# Reading a minibinder interface through its replacements

The target is a TlpA family protein disulfide reductase from Acidobacteriota.

Target sequence: MRTLSSISTKALVITGLFVSIFSSAHGQAPAAKAGSDAGQTRAVVTKIDEKALVDLLKPKGKPLLINFWATWCGPCREEFPDLVKIDREYKGKIDFITITLDFEEELTTGVPKFLAEMKAEMPTYLLITPDESQAISLIAKDWKGGLPFTILFDQTGGIAYSHQGVVKLETMKTALNKLIPAQETK

Starting minibinder: DEEEEEREDKSFEELVRIMRERYEELRRRGMPSEEDVLKMLMEIARKYNVDVAEVRLLRKILEEMMKQ

Co-folded model of the target and the binder:
């Protein structure tokens, strides 16, 4: 019988057994499971008022990076992964916080959920103010309240960088590196 | 001339009309809770990239609508 070409299917079966090597080693490396726990459990958000905001705007011996955002802000969501990379890369070299302008009801719901999805570990605060225009003016005179907004203070409290809108990772690193002496590049 | 996407820079009056329409939809199912209404507002704010001041004004309008 001329069924030998159908027998080529058996070679497929044998190949399938060789592929079964994959079943244990899908390369989806379980090693990733080992370290996922450490930072994600602390998406605690602190509610602040304008007085606390003024205190947060003061550097404490390091450059201070602040990002203003909200869960309903699409561009904020786009840039946030880069903020997380910055936080991890510059840990210990700067102070980095975020301040969300979400509704107070989101303090224990949408805001923590967002931070968990982003794997964010920097301290986050929710600003409650009866007058956001006044709060915006206290932060930066040229800022009109558009989100996202990023501001960088040097150690002395001088504004080294500010921007309304998405900030690209490399732009943010360039600004930060000007304030961090002697990044030994070797 | 044209209503571009989000560019959908809708006027505040348009946002109020959109919000009112969505609220009336909620009301048809029975009296919505404050949680339901807030979720609806946040969905509108996200879809139309509404700024902070306008979101707060929309919330005040919603609160008045809920008083009947």
């Amino acid at each position: 019988m001329r069924t030998l070409s159908s027998i080529s299917t058996k070679a497929l079966v044998i190949t399938g057994l060789f592929v079964s090597i994959f079943s244990s080693a899908h390369g989806q490396a379980p090693a990733a499971k080992a370290g996922s726990d450490a930072g994600q459990t602390r998406a605690v958000v602190t509610k602040i008022d304008e007085k606390a905001l003024v205190d947060l705007l003061k550097p404490k011996g390091k450059p201070l990076l602040i990002n203003f955002w909200a869960t309903w802000c699409g561009p904020c969501r786009e840039e946030f992964p880069d903020l997380v990379k910055i936080d991890r890369e510059y840990k210990g070299k700067i102070d980095f916080i975020t301040i969300t302008l979400d509704f107070e009801e989101e303090l224990t719901t949408g805001v923590p959920k967002f931070l968990a999805e982003m794997k964010a570990e920097m301290p986050t605060y929710l600003l409650i103010t009866p007058d956001e225009s006044q709060a915006i003016s206290l932060i930066a005179k040229d800022w009109k309240g558009g989100l996202p907004f990023t501001i960088l203070f040097d150690q002395t409290g001088g504004i080294a960088y500010s921007h309304q809108g998405v900030v690209k990772l490399e732009t943010m690193k360039t600004a930060l590196n000007k304030l961090i002496p002697a990044q030994e590049t070797k | 001339d044209e209503e571009e996407e989000e560019r959908e820079d809708k006027s505040f009056e348009e946002l109020v009309r959109i919000m009112r329409e969505r609220y009336e939809e909620l009301r048809r199912r029975g009296m919505p809770s404050e949680e339901d209404v807030l979720k609806m507002l946040m969905e509108i704010a996200r879809k139309y990239n509404v700024d902070v001041a306008e979101v707060r004004l929309l919330r005040k309008i919603l609160e008045e609508m809920m008083k009947q």

All structures here are generated by a model, and all effects on binding are predicted from them rather than measured.

## 1. Positions 6 and 67

The first step changes the binder from E to K at position 6, in a loop, and from K to A at position 67, in helix 3. Neither original residue has a steady target contact.

The computed effect is neutral, so the starting design remains the incumbent, the best so far. The new residues also lack steady contacts, which probably explains the indifference.

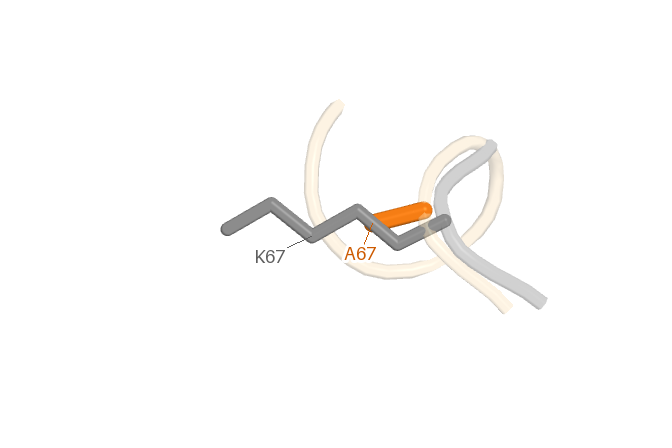
K to A at position 67, with the old side chain gray and the new one orange; target residues, otherwise blue, are too distant to appear. Each close-up shows one of several predicted models, with close polar atoms joined by dashes; the text goes by what most predictions agree on, which may be fewer bonds.

## 2. Positions 41 and 42

Helix 2 receives L to K at position 41 and M to V at position 42. Both old side chains rest on target F103, and M42 also meets target W72.

The pair is computed to be unfavorable and is dropped. The variant cannot be placed reliably on the target, so its contacts are unknown. Poorer nonpolar cover for the aromatic rings is one possible cause.

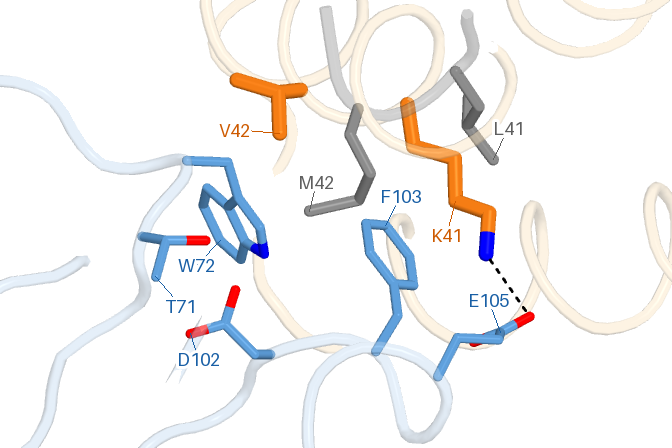
L to K at position 41 and M to V at position 42, with target W72, F103 and E105.

## 3. Positions 49 and 63

Next come N to V at position 49, in the loop between helices 2 and 3, and E to D at position 63, in helix 3. N49 grazes target W72 through P75, while E63 has no lasting contact.

This step is computed to be strongly favorable, and both replacements enter the incumbent. Neither new residue holds a steady contact, but backbone hydrogen bonds appear between binder R46 and target W72, and between binder V52 and target G145. The loop may now settle better against the target, although neither replacement can be credited alone.

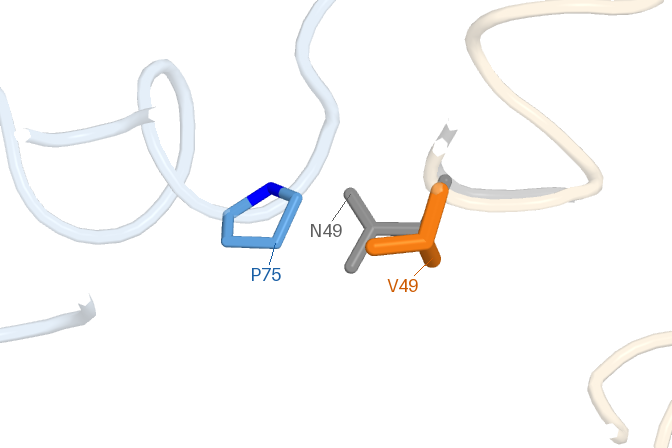
N to V at position 49, near target P75.

## 4. Position 41

The replacement is L to E at position 41, where leucine lies against target F103.

The prediction is strongly unfavorable, and leucine stays. E41 only brushes the ring, binder L38 loses target F103 and E105, and binder M42 loses target E106. A carboxylate is probably a poor partner for an aromatic ring flanked by acidic residues, and it seems to loosen the whole patch.

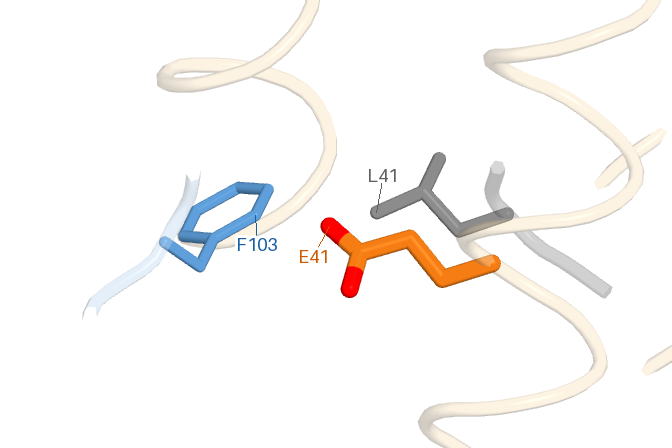
L to E at position 41, beside target F103.

## 5. Position 53

Helix 3 takes A to R at position 53. The alanine makes no steady contact with the target.

Computed to be favorable, the replacement joins the incumbent. R53 lies against target S133 and I136 and hydrogen-bonds to the backbone of target K144, although binder R46 stops packing against target R77. Arginine apparently reaches a surface that alanine cannot, offering a nonpolar stem and a hydrogen-bonding tip.

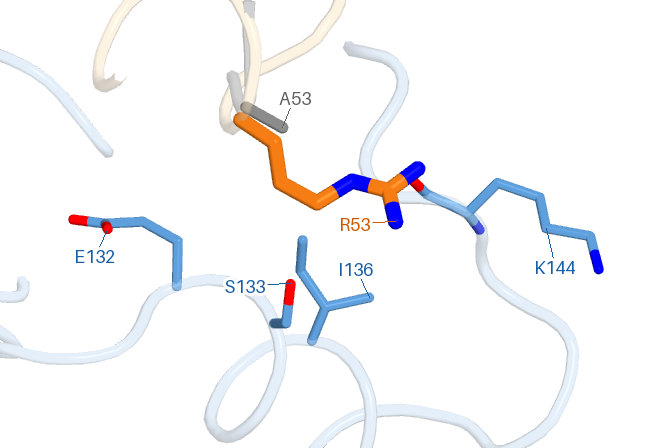
A to R at position 53, with target E132, S133, I136 and K144.

## 6. Positions 42 and 50

This step pairs M to Q at position 42 with V to T at position 50. M42 touches target W72, F103 and E106. In the loop, V50 rests on target P75 and shares a backbone hydrogen bond with target L147.

Predicted binding is essentially unchanged, and the incumbent stands. Q42 keeps the aromatic contacts but not the one with E106, while T50 preserves those of valine. Each new residue resembles its predecessor in size, which may explain why the added polarity is tolerated.

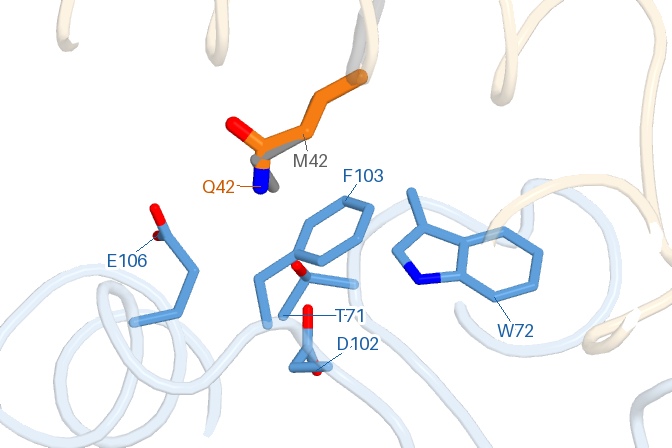
M to Q at position 42, with target W72, F103 and E106.

## 7. Positions 52 and 53

Neighbors change together: V to M at position 52 and R to Q at position 53. V52 nestles against target W72, L101 and L147, with a backbone bond to G145. R53 contacts target S133, I136 and K144.

The result is computed to be strongly unfavorable, so neither is kept. M52 retains target L101 and G145 but trades W72 and L147 for E132 and I136. Q53 still reaches arginine's partners, while binder R46 loses a hydrogen bond to the backbone of target T71. Methionine may fit poorly where compact valine sits, though the lost charge at position 53 could also matter.

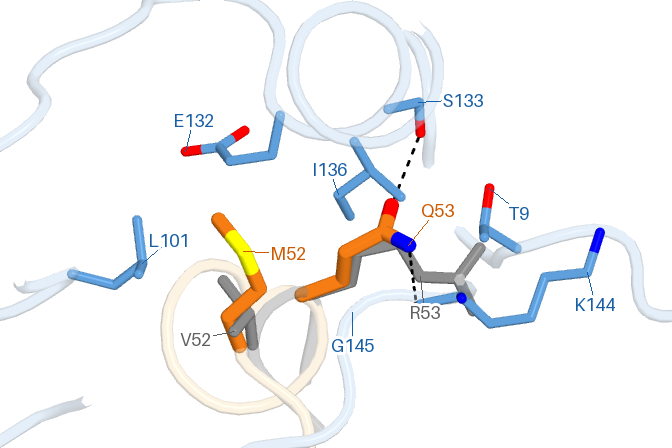
V to M at position 52 and R to Q at position 53, with target L101, E132, S133, I136, K144 and G145.

## 8. Positions 41 and 55

Here L to K at position 41 accompanies V to L at position 55. L41 touches target F103, and V55, on helix 3, touches target W72 and F103.

The combination is computed to be unfavorable and is set aside. K41 keeps F103 and forms a salt bridge with target E105, while L55 keeps both rings and adds target E132. Despite further gains nearby, binder R46 loses its hydrogen bonds to target T71 and W72, and binder V50 leaves target P75. The new contacts seem to come at the cost of seating the loop.

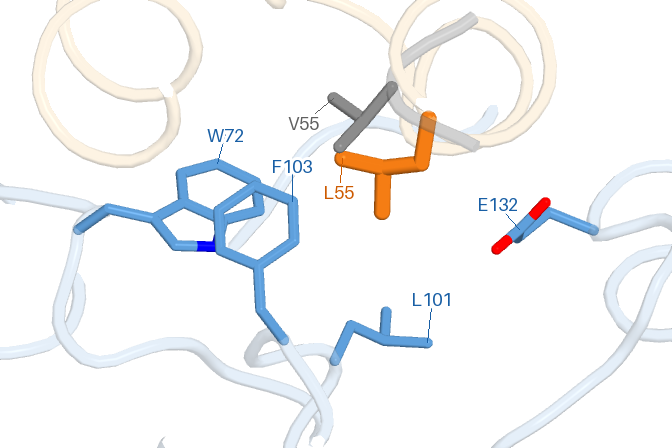
V to L at position 55, with target W72, L101, F103 and E132.

## 9. Position 50

The loop receives V to F at position 50, where valine meets target P75 and bonds through its backbone to target L147.

Phenylalanine is computed to be unfavorable, leaving the incumbent in place. F50 keeps the same partners, and binder R53 gains packing against target K144, so the contacts do not explain the result. The ring may simply be too bulky here.

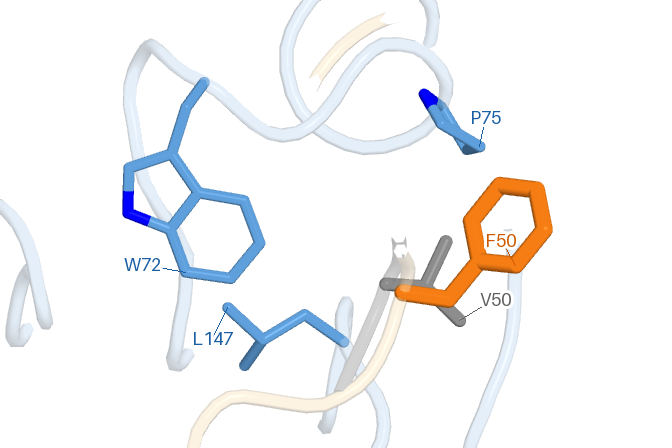
V to F at position 50, with target W72, P75 and L147.

## 10. Position 45

In helix 2, A to G at position 45 removes a methyl group that rests on target W72.

The prediction shows no appreciable change, and the incumbent keeps alanine. G45 hardly reaches W72, the binder shifts, and its R46 loses the bond to target T71. The methyl contact appears dispensable.

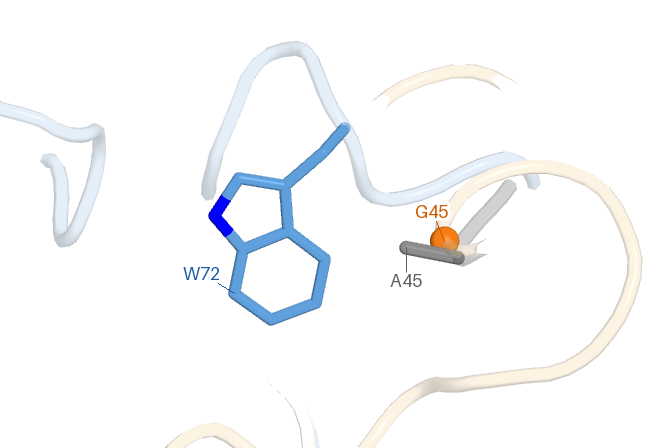
A to G at position 45, beside target W72.

## 11. Positions 38 and 55

The replacements are L to N at position 38, in helix 2, and V to A at position 55. L38 covers target F103 and E105, and V55 meets target W72 and F103.

Together they are computed to be strongly unfavorable and are discarded. N38 keeps E105 and hydrogen-bonds to target E106 but gives up F103; A55 still touches both rings. Some contacts form elsewhere, yet the binder loses the same links to target T71, W72 and P75 as in step 8. Both steps alter position 55, hinting that valine's size matters, but both also remove a leucine from F103.

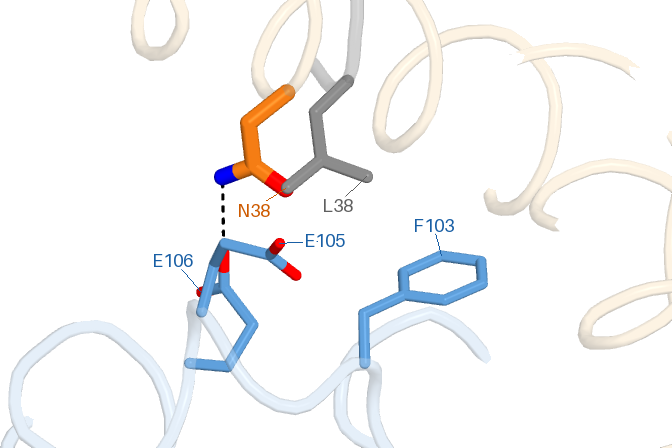
L to N at position 38, with target F103, E105 and E106.

## 12. Positions 45 and 50

This step combines A to G at position 45 with V to T at position 50. A45 contacts target W72, and V50 contacts target P75 and L147.

The pairing is computed to be favorable and becomes the incumbent. G45 only skims W72, T50 keeps valine's contacts, and binder R46 regains packing against target R77 while losing its bond to target T71. Glycine alone was neutral, as was threonine alongside Q42, so the benefit may depend on context. The contacts offer no clear explanation.

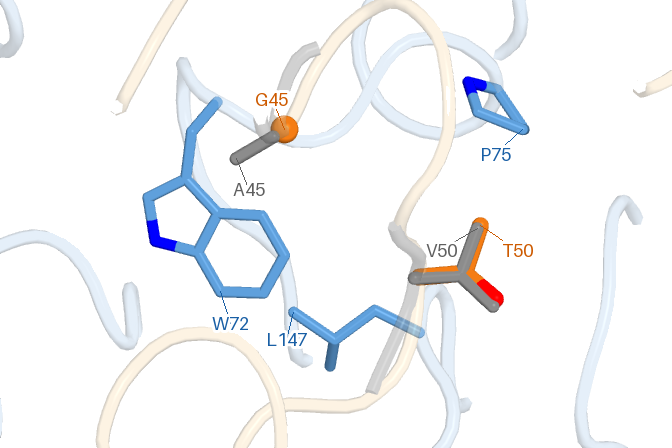
A to G at position 45 and V to T at position 50, with target W72, P75 and L147.

## 13. Positions 46 and 59

The binder takes R to Y at position 46 and R to V at position 59. R46, in helix 2, shares a backbone bond with target W72 and lies against both it and the like-charged target R77. R59, in helix 3, touches target F103 and forms a salt bridge with target E105.

The computed effect is strongly unfavorable, and both arginines stay. No dependable bound arrangement emerges. Valine cannot supply the salt bridge, a plausible cost, but tyrosine may contribute too.

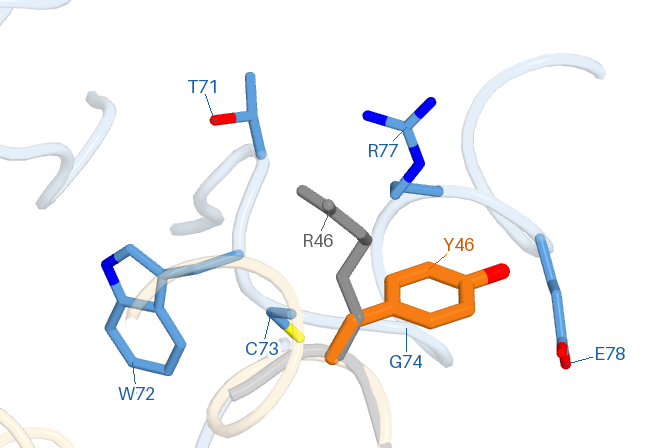
R to Y at position 46, overlaid on the earlier pose, with target W72, G74 and R77.

## 14. Positions 42 and 46

Helix 2 receives M to A at position 42 and R to K at position 46. M42 spans target W72, F103 and E106, while R46 meets target W72 and R77.

This variant is computed to be unfavorable and is not retained. K46 reproduces arginine's contacts and binder E34 picks up target E105, but A42 merely grazes W72. Since glutamine was tolerated in step 6, lost reach at position 42 is the likelier cause, though it is not isolated.

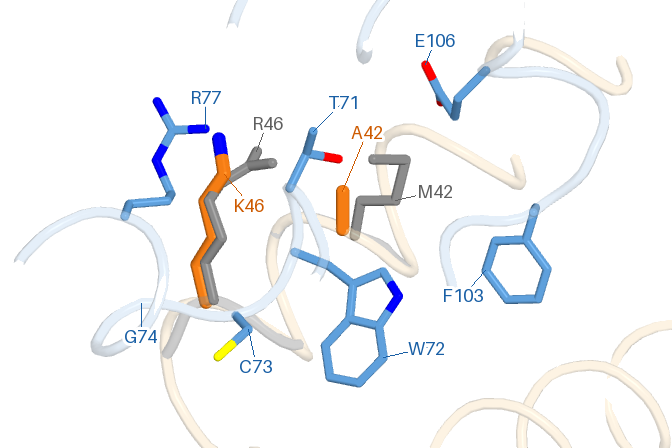
M to A at position 42 and R to K at position 46, with target W72, R77, F103 and E106.

## 15. Positions 46 and 53

Now R to Y at position 46 comes with R to P at position 53. R46 contacts target W72 and R77, and the incumbent's R53 contacts target I136 and K144.

The pair is computed to be strongly unfavorable, so the incumbent holds. The binder shifts, and Y46 keeps its backbone bond and R77 contact but packs against target G74 instead of W72. P53 retains only I136. Proline lacks arginine's hydrogen-bonding tip and may distort helix 3, while tyrosine remains suspect from step 13.

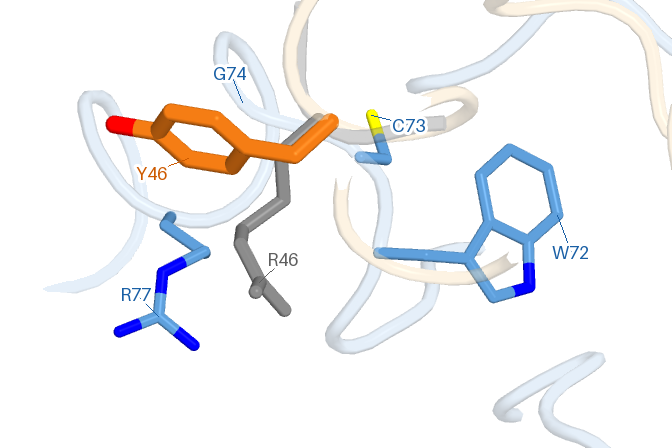
R to Y at position 46, with target W72, C73, G74 and R77.

## The final design and what the target favors

The best design comes from step 12 and is computed to be far more favorable than the start. It carries A to G at position 45, N to V at position 49, V to T at position 50, A to R at position 53 and E to D at position 63.

Final sequence: DEEEEEREDKSFEELVRIMRERYEELRRRGMPSEEDVLKMLMEIGRKYVTDVREVRLLRKILDEMMKQ

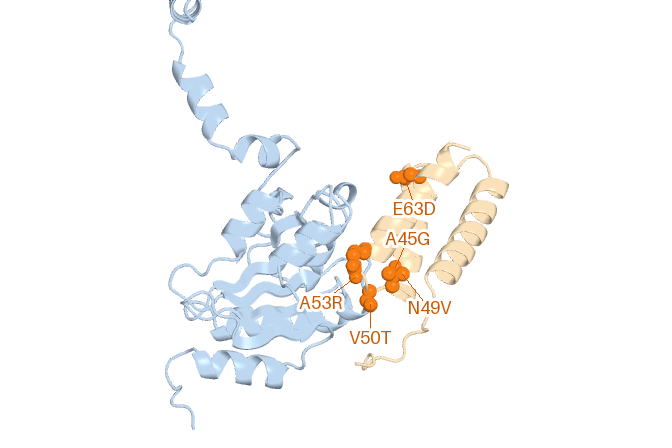
The final complex, with the target pale blue, the binder pale orange and side chains that differ from the start as orange spheres.

The predictions favor nonpolar cover for target W72 and F103: leucines at binder positions 38 and 41, a long side chain such as methionine at 42, and compact valines at 52 and 55. They also favor a closely seated loop region, with backbone hydrogen bonds from binder positions 46, 50 and 52 to target W72, L147 and G145, respectively. Small, branched threonine suits position 50 when paired with glycine at 45.

Around this center, the favored binder uses arginines. R46 lies along target W72 and R77, R53 reaches the backbone of target K144, and R56 and R59 pair with target E132 and E105, respectively.

The clearest predicted liabilities are an acid at binder position 41 and a bulky ring at 50. Paired replacements also caution against lysine at 41, a polar residue at 38, shortening 42, tyrosine at 46, resizing 52 or 55, and giving up arginine at 53 or 59.